Q: A phenylalanine sits on a loop near the N terminus of the adenylate cyclase CyaB from Aeromonas hydrophila, at the edge of a site made mostly of strands. How does this 63-residue minibinder meet it?

Target: SSQHFQGRFEVEFKYRLSDVDAFTCALAALNPEVMLEDNQEQDSYFDTPEHSLAAEGKSLVIRTMQPSGIQLWIVKGPEADRCEAVNITDADKAASMLRTLGYRQVLAISKRRSIYFVGPFHVTRDHLEGIGDFAELAIMTDDEALLPDYRQQLQDLATRLGLSSAQLETRSYRTLCEQSLTLNSEKVPS

Starting binder: MDEVARGVEPEGAKYQIEVSKRYFKHIGEDLTDEELLELIREEGMSLSEKYTRAYLKFSDPDR

In silico complex, binder last:
């Protein structure tokens, strides 16, 4: 197995992109290995009206994808690194069944995702509908002693990609999308 | 070989074959294009639990 898919420890940084074309050009100059390009992903999050899954550290997500047509039933948690999925053939029916069981859609996230390998590093470029564009730089390892060196190497990679600490984003996409819904539902003075 | 698998459009099948090949190469499944096509015929566009786990390593929700 490739080093990319091994590791109990991960270092990652997420950045907001203000100039997607400049980032894309800088990334291309590093001769990346393409793993995934322009995968459209629509994630529908379900929970009970009492938010019982979230209270238990769990997420229930139905994902649809294009152009592949793959559909997934995904459950995360309760452990932080637990993520399980099964392929399904009818996402609309699956959602209907969840509603019958008392679940409600609590969030929808639509994004276009591309993933590249640059040496040992993972570089992800995302467009989140209604939110903006992001890059994620990451590396995994089984050797905890390497984490400080890897943090420095990721920061060096970010510099080569034209990214600065001012662009760092520490919120998850779920948090960003939930906060966007709250801001849109509240009157914001212009 | 028939590039249309399980009711997906030819572009989607071609896209997923290439994605699966990239991921399988990295997880120690050095399958030929013919072997990948056989998996698609047997398992559909999901291909296998191995692909799904590898894909979600970098594409899990809330990552």
């Amino acid at each position: 197995s490739s080093q990319h898919f091994q590791g109990r420890f991960e270092v990652e940084f997420k950045y907001r992109l203000s100039d997607v074309d400049a980032f894309t050009c800088a990334l291309a100059a590093l001769n990346p290995e393409v793993m995934l390009e322009d995968n459209q992903e629509q994630d529908s999050y379900f929970d009970t009206p009492e938010h019982s899954l979230a209270a238990e550290g769990k997420s229930l997500v139905i994902r649809t994808m294009q152009p592949s047509g793959i559909q997934l039933w995904i459950v995360k948690g309760p452990e932080a690194d637990r993520c399980e999925a099964v392929n399904i053939t009818d996402a609309d029916k699956a959602a209907s069944m969840l509603r019958t069981l008392g679940y409600r859609q609590v969030l929808a996230i639509s994004k276009r995702r591309s993933i590249y390998f640059v040496g040992p590093f993972h570089v992800t470029r995302d467009h989140l509908e209604g939110i903006g564009d992001f890059a994620e730089l990451a590396i995994m390892t089984d050797d905890e002693a390497l984490l400080p060196d890897y943090r420095q190497q990721l920061q060096d990679l970010a510099t080569r990609l034209g990214l600065s600490s001012a662009q760092l984003e520490t919120r998850s996409y779920r948090t960003l999308c939930e906060q966007s819904l709250t801001l849109n539902s509240e009157k914001v003075p212009s | 070989m028939d590039e249309v698998a399980r009711g997906v459009e030819p572009e989607g099948a071609k896209y997923q074959i290439e994605v699966s090949k990239r991921y399988f190469k990295h997880i120690g499944e050095d399958l030929t294009d013919e072997e990948l096509l056989e998996l698609i015929r047997e398992e559909g566009m999901s291909l296998s639990e191995k692909y799904t786990r590898a894909y979600l390593k970098f594409s899990d929700p809330d990552r």

A: Binder Y23, H26 and I27 in helix 1 and A54, K57 and F58 in helix 3 gather around that residue, target F5. All structures and effects here come from comparing computed interfaces, not from measurement. Each mutant is judged against the template, the best design so far.

Q: What does S48D+K50F do in helix 3?

A: It comes out ahead in the prediction and becomes the template. Neither position had a steady contact before. Now D48 makes a backbone hydrogen bond to target N87, and F50 rests against target F5. Pairing aromatic rings plausibly helps, though neither substitution is tested alone.

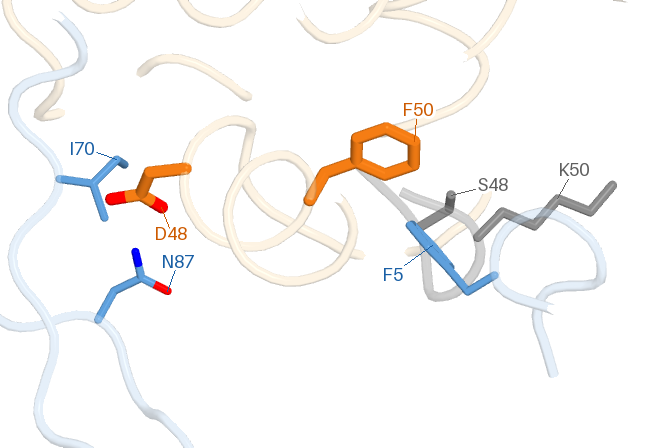
S48D+K50F near target F5, I70 and N87, with old side chains gray, new ones orange and target residues blue. Dashes in these pictures mark polar contacts in a single prediction; some don't hold up in repeat predictions, and the text doesn't count them.

Q: And Q16Y+D62F?

A: It is predicted to be tolerated, and the template stays. In helix 1, Y16 keeps glutamine's hydrogen bond to the target S68 backbone. In the tail, F62 trades aspartate's contacts with target Y45 and R174 for packing against I74, K76, C83 and A85.

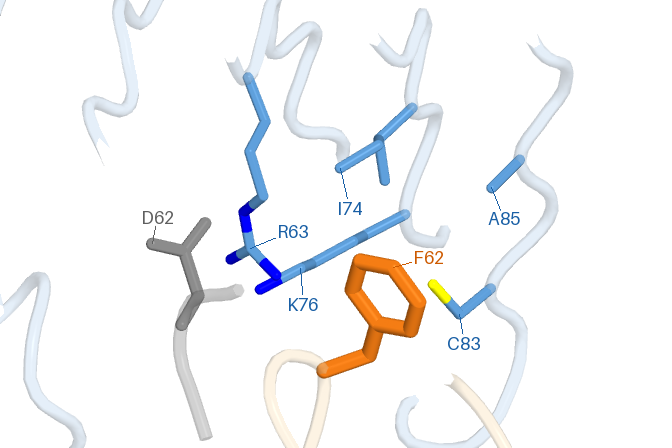
D62F beside target I74, K76, C83 and A85.

Q: How does G12Q+D48S fare?

A: It is a better predicted binder, and both substitutions carry forward. In helix 1, glycine only grazed target P67 and S68, whereas Q12 lies against S68 and G69. The restored S48 keeps the backbone bond to target N87, so the gain may come from glutamine's longer reach.

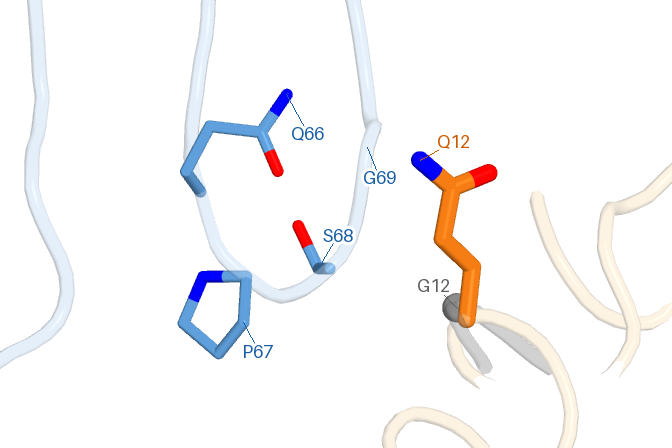
G12Q beside target Q66, P67, S68 and G69.

Q: What about Q12H+R22Q+P61Q+D62H?

A: It underperforms in silico. H12 keeps glutamine's contacts, but Q22 in helix 1 loses arginine's hydrogen bond to the target M35 backbone. In the tail, Q61 leaves target I74 and K76 for E136 and Y173, and H62 gives up hydrogen bonds to target Y45 and S59. Any of these losses could contribute.

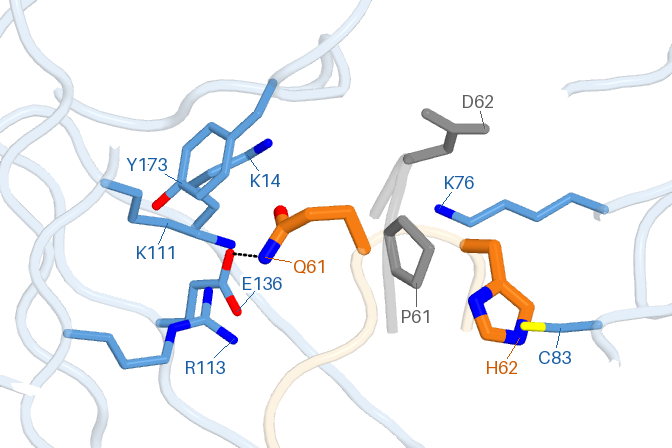
P61Q+D62H among target K76, C83, E136 and Y173.

Q: What happens with Y23E+H26V in helix 1?

A: It is predicted to be severely damaging, and the binder can no longer be placed reliably. Y23 lay against target F5 and M35 and hydrogen-bonded to the H4 backbone, while H26 met target F117, P120 and H122. A carboxylate and a short branched side chain probably cannot replace both rings on this largely nonpolar surface.

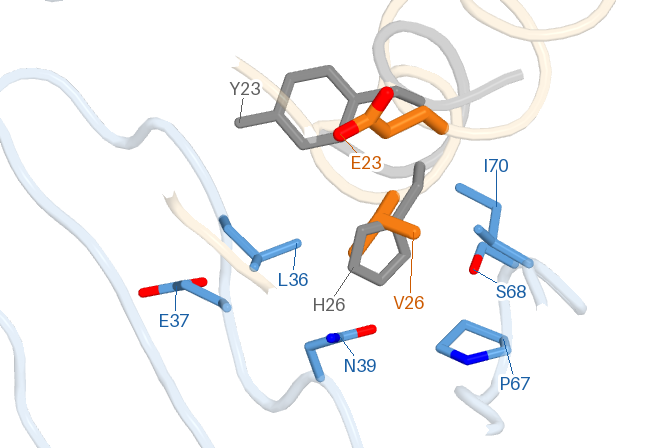
Y23E+H26V, with the old binder overlaid on the new pose and target L36, E37, N39, P67, S68 and I70 drawn.

Q: And K57Y+F58V in helix 3?

A: The prediction is level, so the template stands. Y57 retains lysine's contacts and adds packing against target Q6 and H122. The smaller V58 loses target I115 and M140 but still reaches M35, F117 and H122, suggesting that this patch does not require a ring.

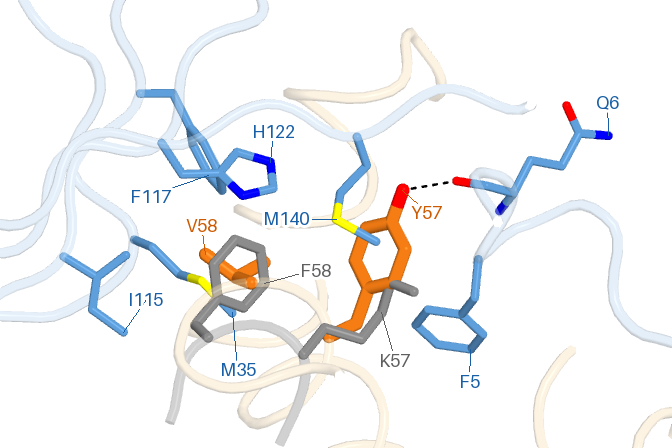
K57Y+F58V against target F5, Q6, M35, F117, H122 and M140.

Q: What does F24M+E29M+F58V+D62N do?

A: It outperforms the template in silico and replaces it. M24 in helix 1 touches target H4 as phenylalanine did, and M29 in the next loop packs against that histidine, which glutamate only skimmed. V58 holds target M35, I115, F117 and H122, while N62 largely lets go of the target. Binder Y55 gains contacts with target R113 and I115. Better nonpolar cover for H4 is one possible cause, but no substitution can be credited alone.

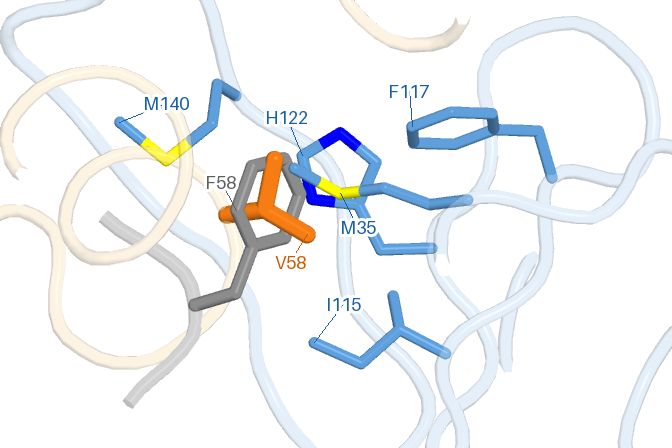
F58V with target M35, I115, F117, H122 and M140.

Q: How about I27K+M29R+E42K+S59A?

A: It is predicted to be tolerated but is not kept. The charged K27 and R29 loosen the packing against target H4, while binder E43 gains some, perhaps compensating. Position 42 in helix 2 has no steady contact either way, and position 59 in helix 3 still only brushes target R113 and I115.

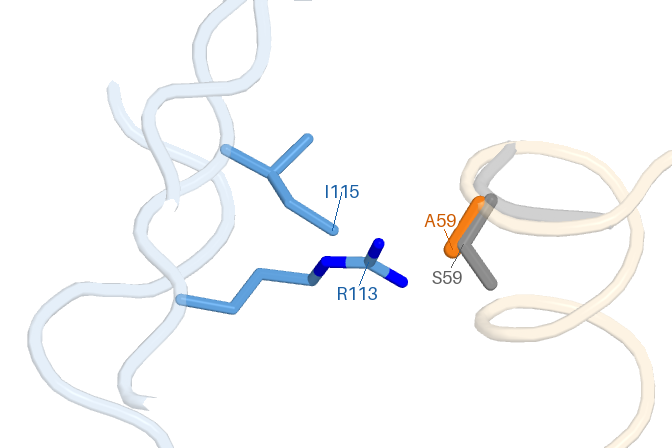
S59A near target R113 and I115.

Q: And Q12I+H26Q+V58Y+N62M?

A: This is a poorer predicted binder, and its pose shifts. I12 loses target G69, and Q26 exchanges target P120 and H122 for F5 and E33. Y58 leaves target F117 and H122 for F5 and L36, although M62 gains packing around target K76. Losing H122 from both positions may matter, but the shift obscures the cause.

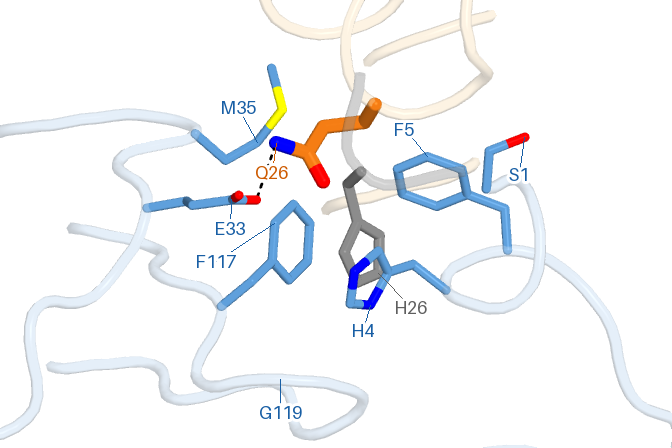
H26Q among target F5, E33, M35 and F117.

Q: What comes of E43S+Y51F+R53D+V58F?

A: It comes out about even in the prediction, leaving the template unchanged. S43 in helix 2 loses a hydrogen bond to target H4, and D53 in helix 3 loses target F5. F51 keeps target S68 and I70 without a hydroxyl. The pose shifts, with F58 covering target M35, L36, I115 and F117, which may offset the losses.

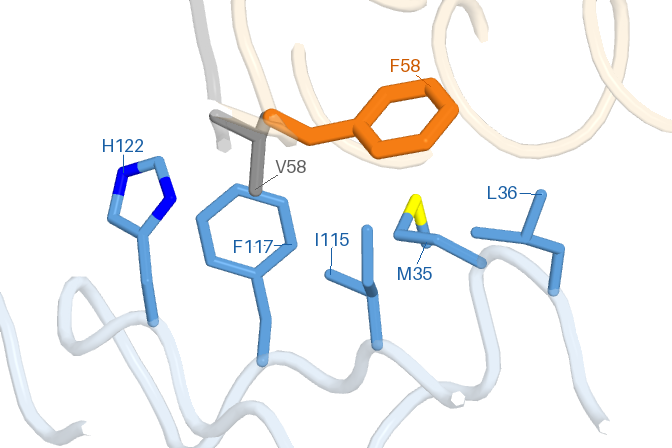
V58F against target M35, L36, I115, F117 and H122.

Q: What about H26R+T52A?

A: It comes out behind in the prediction. R26 preserves histidine's contacts and adds a hydrogen bond to the target P120 backbone. In helix 3, T52 packed against target L72 and hydrogen-bonded to N87, both of which alanine scarcely reaches. That suggests threonine is missed, though arginine could carry its own cost.

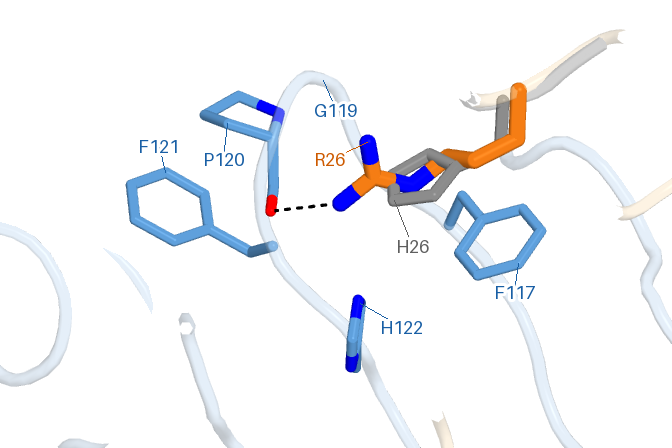
H26R beside target F117, P120 and H122.

Q: How does Q16M+S48N compare?

A: It matches the template in silico and is not adopted. M16 lacks glutamine's hydrogen bond but lies against target S68 and I70. N48 swaps the backbone bond to target N87 for contact with I70. Packing seems able to stand in for these bonds.

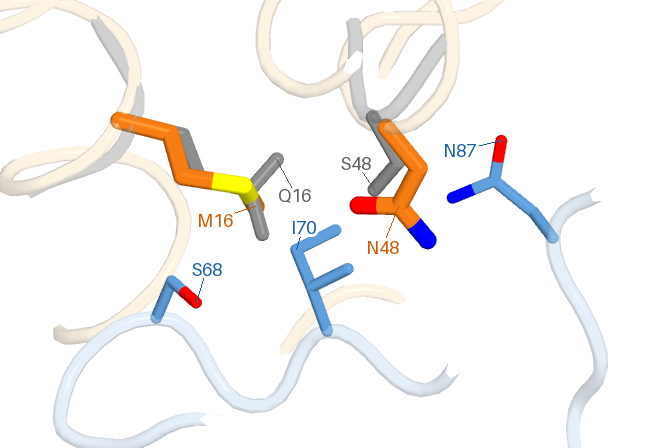
Q16M+S48N near target S68, I70 and N87.

Q: And R22I+R63K?

A: The pair is predicted to be neutral, so the template holds. I22 loses the bond to the target M35 backbone but fits against nonpolar V34, M35 and F117. At the binder's C terminus, K63 leaves target C83 for a salt bridge with target E10, without a net gain for the pair.

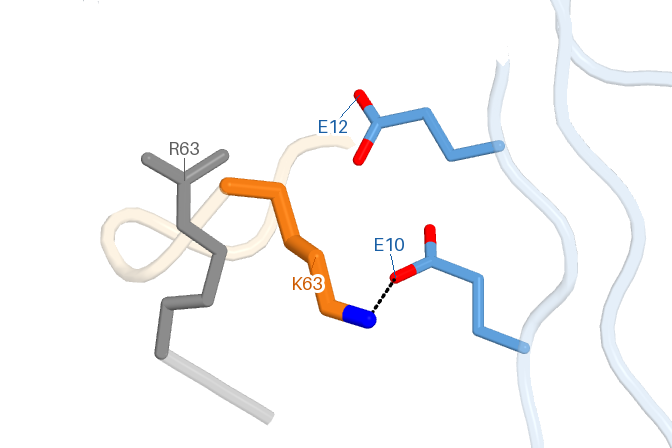
R63K beside target E10 and E12.

Q: What does Q12H+L39D do?

A: It is predicted to be tolerated and is not carried forward. H12 covers target S68 and G69 just as glutamine does. In helix 2, D39 mostly loses leucine's contact with target H4, while binder E43 picks up target S1.

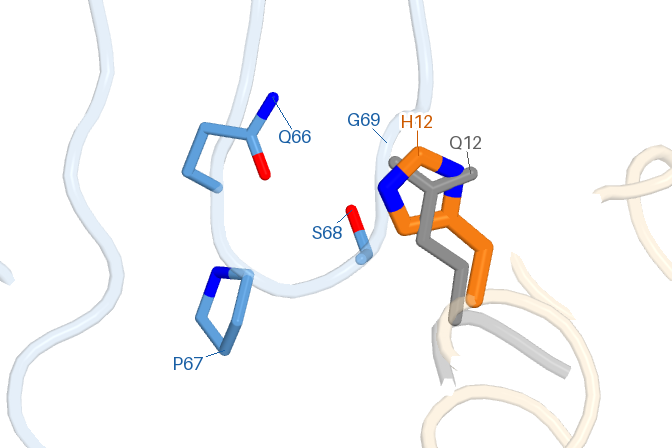
Q12H beside target Q66, P67, S68 and G69.

Q: Which design is best overall?

A: The one carrying G12Q+F24M+E29M+K50F+F58V+D62N, a far better predicted binder than the start: MDEVARGVEPEQAKYQIEVSKRYMKHIGMDLTDEELLELIREEGMSLSEFYTRAYLKVSDPNR

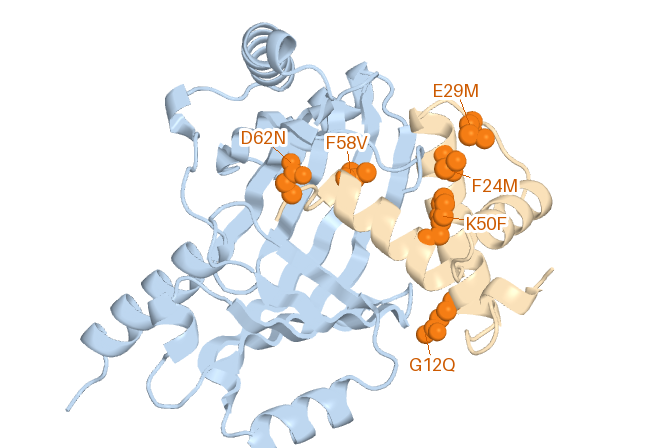
The final complex, with the target pale blue, the binder pale orange and side chains that differ from the start as orange spheres.

Q: What does this target want from a binder?

A: The predictions favor aromatic rings at binder positions 23 and 50 against target F5, and valine or phenylalanine at 58 on the patch around target M35 and F117. They favor glutamine or histidine at 12 to reach target S68 and G69, histidine at 26 beside target H122, and threonine at 52 beside target N87. Binder Y55 spans the strands but is never varied, while positions 16, 48, 62 and 63 accept alternatives.

They argue most strongly against Y23E+H26V. Every mutant that replaces H26 falls behind, as do those containing T52A, V58Y or R22Q+P61Q. Because these substitutions come in groups, each single-position preference remains an inference.